Target, Holliday junction resolvase from Kribbella: MTSANKAKGARWELDIVRYLAAVFGRKVRRPHAEGFEDVGDIHVSPFCLQAKNYADVGTALRVGVAGAELQAARAEEKYGVAVIKRRGKGAADAYVAMSLAAFRDLVEEYHALAEDAWKYRELSR

Starting nanobody binder, numbered sequentially along the chain: QVQLVESGGGLVQAGGSLRLSCAASGFTVIKHMMRWYRQAPGKEREWVAAIRMNTGSTYYADSVKGRFTISRDNAKNTVYLQMNSLKPEDTAVYYCNVVIYRLFDLKEKYWGQGTQVTVSA

Predicted complex (target, then binder):
Amino acid sequence: MTSANKAKGARWELDIVRYLAAVFGRKVRRPHAEGFEDVGDIHVSPFCLQAKNYADVGTALRVGVAGAELQAARAEEKYGVAVIKRRGKGAADAYVAMSLAAFRDLVEEYHALAEDAWKYRELSR
Amino acid sequence: QVQLVESGGGLVQAGGSLRLSCAASGFTVIKHMMRWYRQAPGKEREWVAAIRMNTGSTYYADSVKGRFTISRDNAKNTVYLQMNSLKPEDTAVYYCNVVIYRLFDLKEKYWGQGTQVTVSA
């Protein structure tokens, strides 16, 4: 991997962080090489995000999804997600990829949280 | 009450094998990722392997790939770590772990008591 490619990847990571931090603030984390939970590119719990800026989108998908799943497993996050640069597009238009199995689990979790929120409103009456 | 109980550790010669078990209770085990960590004397705790209980998808640290196998038995709420071709560098206390999300941003980490694995030269 060349120095230009490393710089390109680093800029893509920062673009994603800036975009997400506008909404999530300090919940957007970039782990350092040392210390606990120091895995992956970007974290917004329960997600571990891997930023990929490859010329070949198919390679970015394969490498990114596999790498994100591994980093989530290592980092004690629940989900791994690849965030893939589109040529000529900003962070808002990036592709987000995950396995169908992970997506199914995410949808199940969303429904469980919605049920808990309903129960909380009932108890707060 | 969430509870994780490890067993199966012991003393083994280099090149040998051990099988660790982690019995889990007090939560809906099938919904979670179960993990093994280890901590050698004087070193930071390190991640070893993980399994997603519903799909059986497995993940390994590079240092153990091809030698260790994580598996599960959902009927028994148990996770296993089969450790083959053991090296002295594998000597550590091995911990079972689960992370449970109760609410957005609220996560609870649970650890077992650990089981000692000692690999002699």

Every structure and binding outcome here is a computed prediction, not a measurement.

## Candidate 1

Problem: In the binder's CDR3, Arg102 has no steady contact, while Lys109 forms a salt bridge with target Glu76. Assume Arg102Val and Lys109His are introduced. Is binding predicted to drop?

Solution: No, it is predicted to stay level, so the starting design remains the current lead. His109 packs against Glu76 and hydrogen-bonds to it, perhaps compensating for the lost bridge.

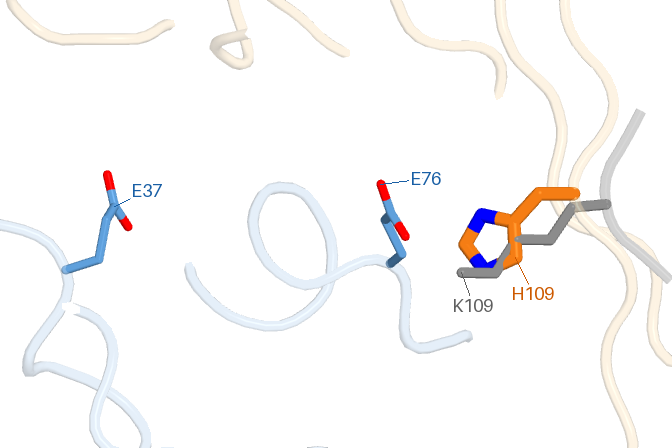
Lys109His near target Glu37 and Glu76, with the old side chain gray, the new one orange and target residues blue. In every panel, a dashed line is a polar contact in that particular model; only those that persist from model to model count as bonds in the text.

## Candidate 2

Problem: Binder Lys107, in CDR3, forms a salt bridge with target Glu77. Does Lys107Trp help or hurt?

Solution: It hurts predicted binding and is dropped. The candidate cannot be placed reliably, but losing a positive charge beside this acidic loop is a plausible cause.

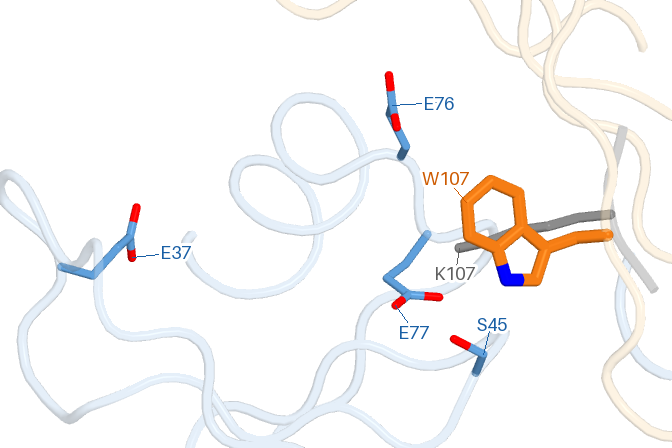
Lys107Trp near target Ser45, Glu76 and Glu77.

## Candidate 3

Problem: Binder Phe104, in CDR3, only grazes target Ser45. Is Phe104Trp an upgrade?

Solution: No, more of a predicted sidegrade, and the current lead stays. Trp104 merely brushes target Ser45 and Pro46, so the larger ring probably buries little extra surface.

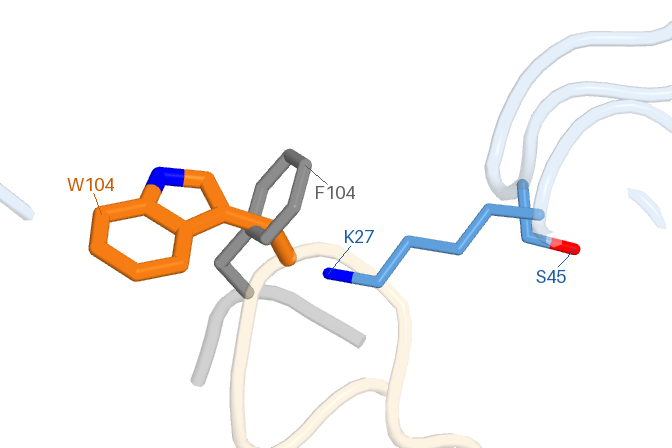
Phe104Trp near target Lys27 and Ser45.

## Candidate 4

Problem: Binder Asn97, in CDR3, scarcely reaches target Glu76. How does binding shift, if at all, with Asn97Gln?

Solution: Predicted binding shifts upward, and this becomes the current lead. Gln97 hydrogen-bonds to Glu76, probably because an extra methylene brings its amide within reach. Packing against target Leu70 and Lys27 decreases elsewhere.

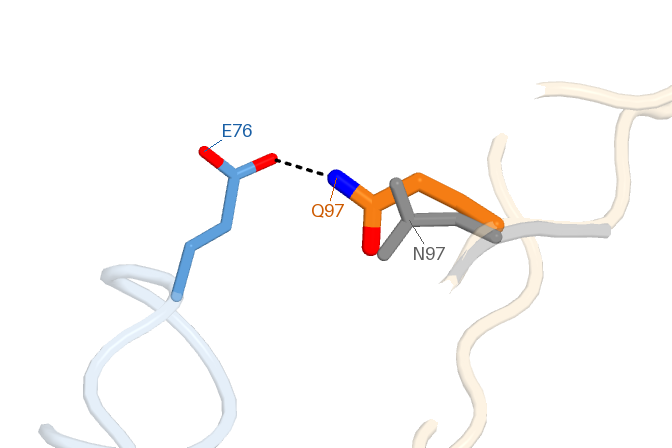
Asn97Gln beside target Glu76.

## Candidate 5

Problem: Binder Gln97 now hydrogen-bonds to target Glu76. Assume Gln97His is introduced. Is binding predicted to drop?

Solution: No, it is predicted to hold level, and Gln97 stays. His97 also hydrogen-bonds to Glu76 and rests against it, while other contacts rearrange. Either donor seems to reach the carboxylate.

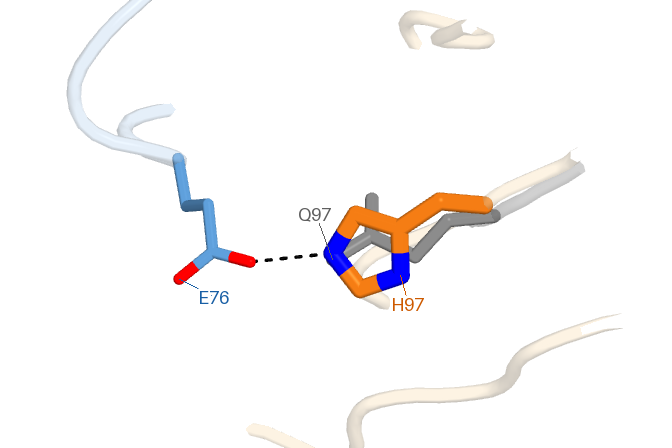
Gln97His beside target Glu76.

## Candidate 6

Problem: In the binder's CDR1, Lys31 skims target Lys78 and Glu108, while Arg35 hydrogen-bonds to the target backbone at Ala72, Ala73 and Glu77. Do Lys31His and Arg35Lys help or hurt?

Solution: They hurt predicted binding badly and are dropped. No dependable pose emerges. Lysine may be unable to span several backbone carbonyls as arginine's guanidinium can, though neither replacement is tested alone.

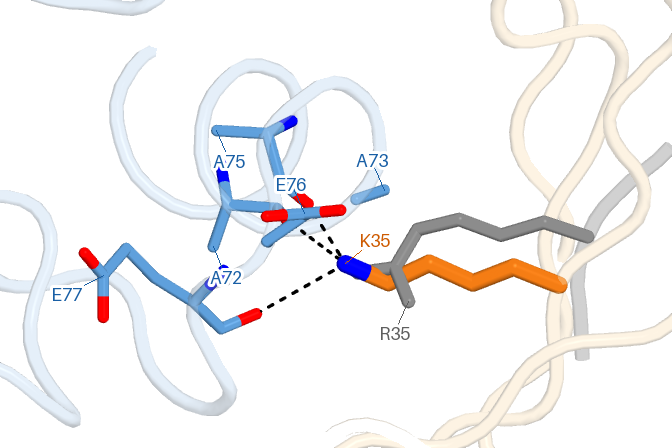
Arg35Lys near target Ala72, Ala73, Glu76 and Glu77.

## Candidate 7

Problem: Binder Phe104 has no steady contact in the current lead. Is Phe104Val an upgrade?

Solution: No, it is a predicted sidegrade and is not kept. Val104 lightly touches target Ser45, Pro46 and Leu113. With larger and smaller side chains faring alike, this position appears peripheral.

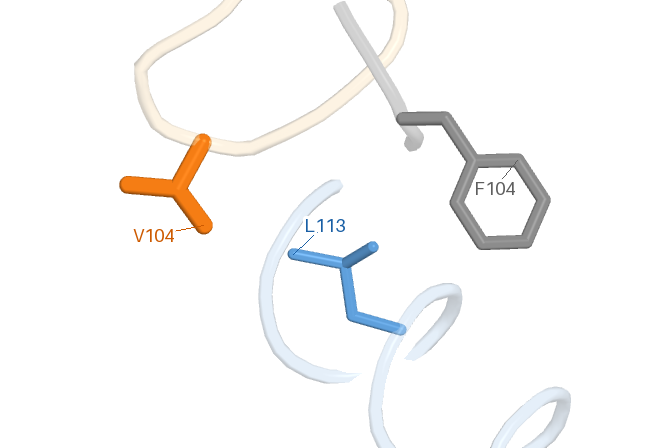
Phe104Val near target Leu113, with the old binder laid onto the new pose.

## Candidate 8

Problem: Binder Ala50, in CDR2, just reaches target Ala73. How does binding shift, if at all, with Ala50Phe?

Solution: Predicted binding shifts sharply downward, so Ala50 stays. The pose is uncertain, but a phenyl ring may not fit where binder Met33, Trp47 and Tyr59 already surround target Ala73.

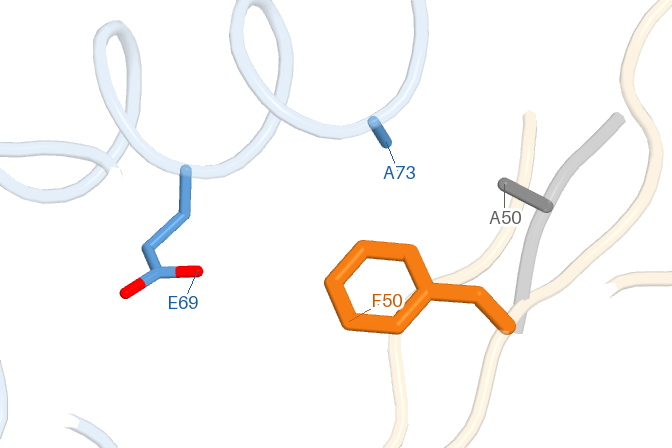
Ala50Phe near target Glu69 and Ala73.

## Candidate 9

Problem: Binder Arg35 bonds to the target backbone, and Lys107 pairs with target Glu77. CDR2's Tyr59 lies against target Glu69, Leu70 and Ala73, hydrogen-bonding to Glu69. Assume Arg35Gly, Tyr59Leu and Lys107Thr are introduced. Is binding predicted to drop?

Solution: Yes, it is predicted to drop steeply, and the current lead stands. There is no reliable pose. Removing three sets of polar contacts is the likely cause, but their shares cannot be separated.

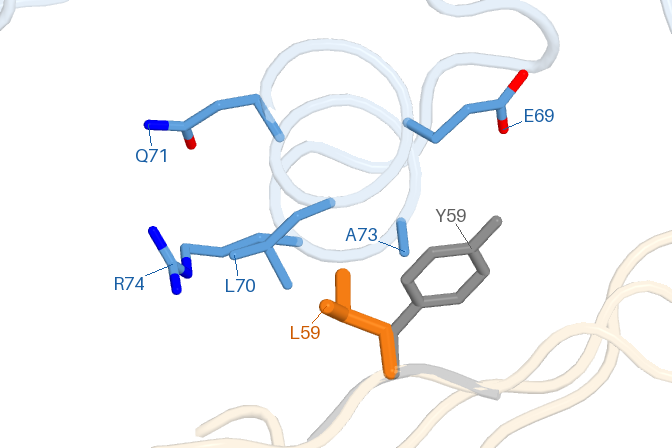
Tyr59Leu, laid onto the earlier design's pose, near target Glu69, Leu70 and Ala73.

## Candidate 10

Problem: Binder Lys31 grazes target Lys78 and Glu108, and CDR3's Leu103 has no steady partner. Do Lys31Thr and Leu103Arg help or hurt?

Solution: They hurt predicted binding and are discarded. Thr31 gains a backbone hydrogen bond with Lys78 and packs against Glu108, while Arg103 remains unengaged. Binder Arg52 gains a salt bridge, but Tyr59 loses its bond to target Glu69. These mixed changes do not clearly explain the decline.

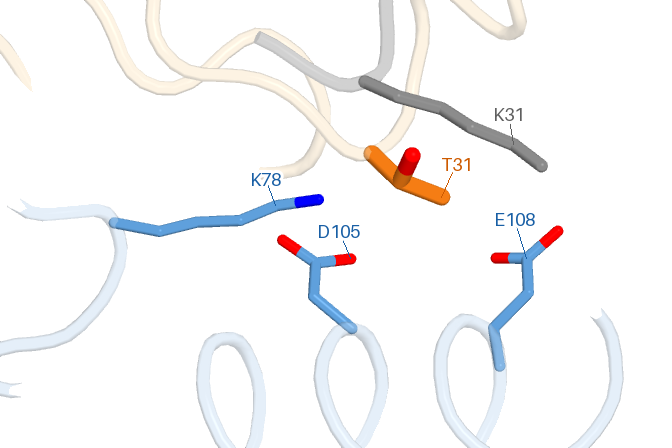
Lys31Thr near target Lys78, Asp105 and Glu108.

## Candidate 11

Problem: Binder Asn54, in CDR2, hydrogen-bonds to target Asp105, and CDR3's Val99 rests against target Glu76. Is Asn54Asp with Val99Ile an upgrade?

Solution: Yes, a predicted upgrade, and both join the current lead. Asp54 forms a salt bridge with target Arg104, despite the like charge of target Asp105 nearby, and Ile99 still packs against Glu76. Binder Lys31 now pairs with target Glu108, while binder Arg52 switches from target Glu69 to Asp105. The new charge pairs may outweigh two backbone bonds lost by binder Arg35, though either replacement could be responsible.

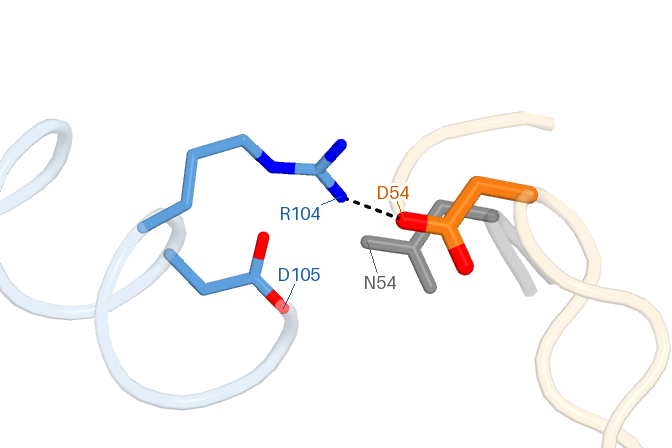
Asn54Asp near target Arg104 and Asp105.

## Candidate 12

Problem: Binder Tyr59 covers target Glu69, Leu70 and Ala73, and binder Lys107 now bonds to the backbone of target Glu76. How does binding shift, if at all, with Tyr59Asp and Lys107Val?

Solution: Predicted binding shifts far downward, and neither is kept. No trustworthy pose results. Aspartate plausibly repels Glu69 and sacrifices ring packing, while valine's side chain cannot hydrogen-bond.

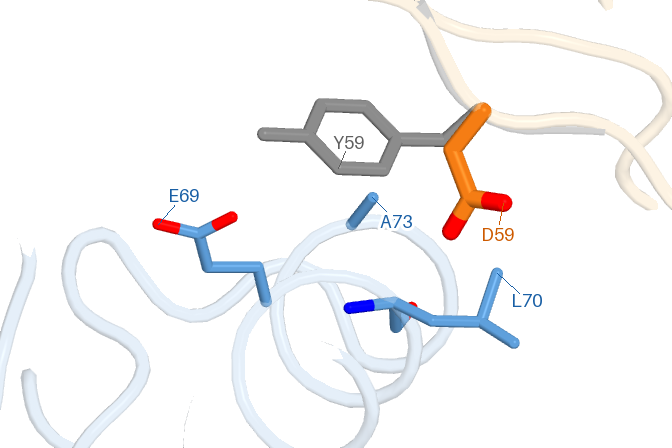
Tyr59Asp, laid onto the earlier design's pose, near target Glu69, Leu70 and Ala73.

## Candidate 13

Problem: In the binder's CDR3, Asp105 touches target Ser45, while Lys107 and Lys109 hold target Glu76 by its backbone and side chain respectively. Assume Asp105Thr, Lys107His and Lys109Asn are introduced. Is binding predicted to drop?

Solution: Yes, a large drop is predicted, so the current lead stays. Thr105 and His107 lose steady contact, and Asn109 only brushes Glu76. Removing both lysines probably loosens the hold on this acidic loop.

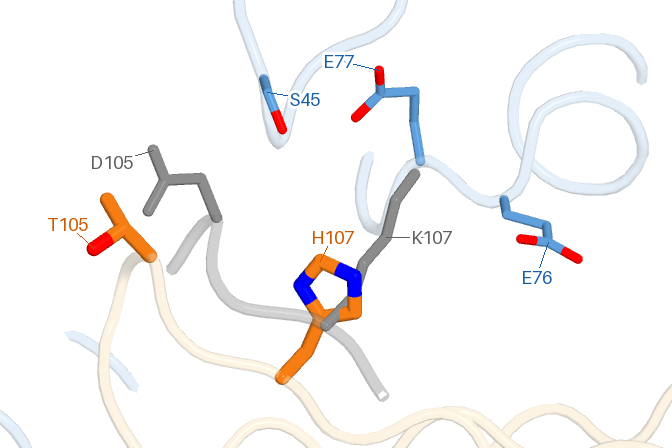
Asp105Thr and Lys107His near target Ser45, Glu76 and Glu77.

## Candidate 14

Problem: Binder Asp54 pairs with target Arg104, and binder Tyr59 lies on the target helix at Glu69, Leu70 and Ala73. Do Asp54Val and Tyr59His help or hurt?

Solution: They hurt predicted binding greatly and are dropped. His59 keeps the same neighbors, but Val54 hardly reaches Arg104, and binder Lys31 loses its bridge to target Glu108. Both the lost charge pairs and the smaller ring may contribute.

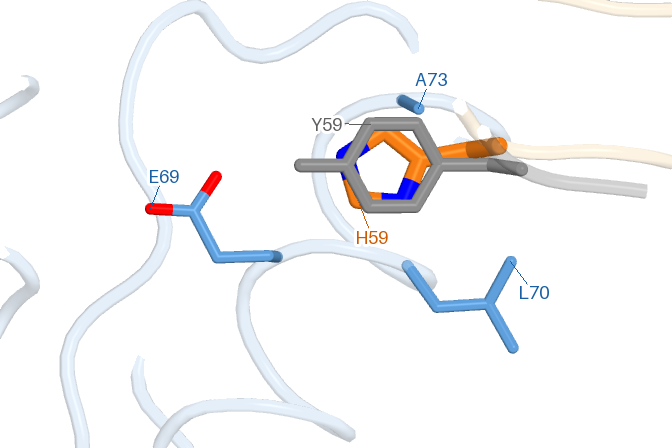
Tyr59His near target Glu69, Leu70 and Ala73.

## Candidate 15

Problem: Binder Lys31 pairs with target Glu108, and binder Tyr59 covers that same helical patch. Is Lys31Arg with Tyr59Lys an upgrade?

Solution: No, it is a large predicted downgrade and is not kept. Both new residues retain the old partners, so the contacts do not explain it. A flexible lysine may cover the helix less well than a flat ring.

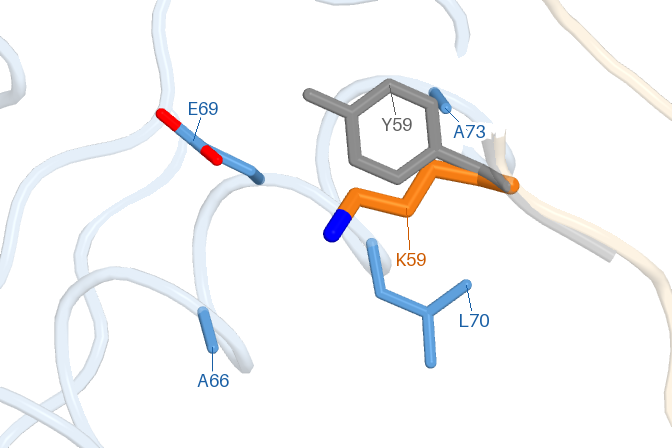
Tyr59Lys near target Ala66, Glu69, Leu70 and Ala73.

## Candidate 16

Problem: Binder Thr55, in CDR2, grazes target Ala101. In CDR3, Leu106 has no steady contact, while Tyr101 packs against target Lys78 and bonds to the target backbone at Glu76 and Lys78. How does binding shift, if at all, with Thr55Tyr, Tyr101Trp and Leu106Gln?

Solution: Predicted binding shifts upward, and all three join the current lead. Tyr55 settles against Ala101, Trp101 spreads over target Pro46, Glu77 and Lys78, and Gln106 stays unengaged. Broader aromatic packing probably outweighs Tyr101's lost hydrogen bonds, though no single replacement can take the credit.

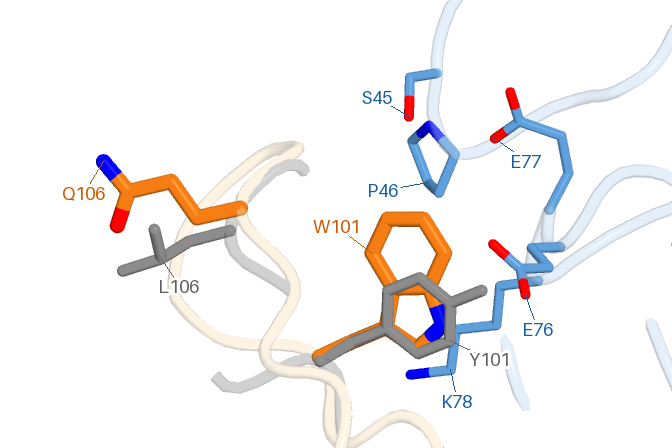
Tyr101Trp and Leu106Gln, with target Pro46, Glu77 and Lys78.

## What the predictions favor

Candidate 16 is the best overall, carrying Asn54Asp, Thr55Tyr, Asn97Gln, Val99Ile, Tyr101Trp and Leu106Gln. Its predicted binding is far better than the starting design's, and its modelled interface is moderately confident.

Final design: QVQLVESGGGLVQAGGSLRLSCAASGFTVIKHMMRWYRQAPGKEREWVAAIRMDYGSTYYADSVKGRFTISRDNAKNTVYLQMNSLKPEDTAVYYCQVIIWRLFDQKEKYWGQGTQVTVSA

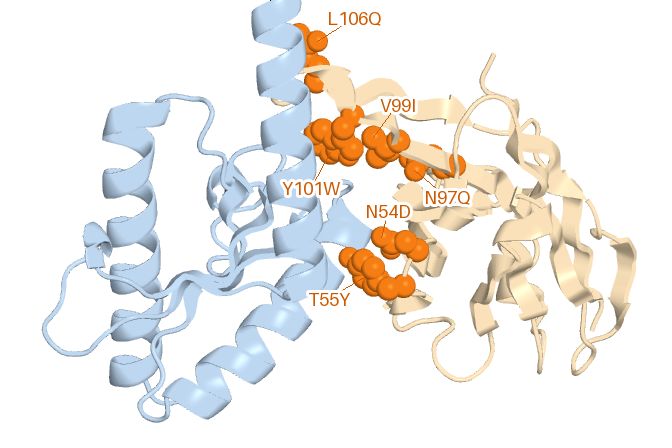
The final complex, with the target pale blue, the binder pale orange and side chains that differ from the start as orange spheres.

Around the target's Glu76 and Glu77 loop, the predictions favor hydrogen-bond donors and positive charge on the binder: arginine at 35, glutamine or histidine at 97, lysine at 107, and lysine or histidine at 109. Against the helix bearing target Ala73, they favor keeping aromatic Trp47 and Tyr59 with a small residue at 50. Combined replacements also support aspartate at 54 facing target Arg104, isoleucine at 99, and large aromatics at 55 and 101. Binder positions 102 and 104 seem to matter little.

The predictions disfavor bulk at 50 and removing the charge at 107. Every candidate that replaces binder Lys31, Arg35 or Tyr59 also fares worse, although none of these is changed alone.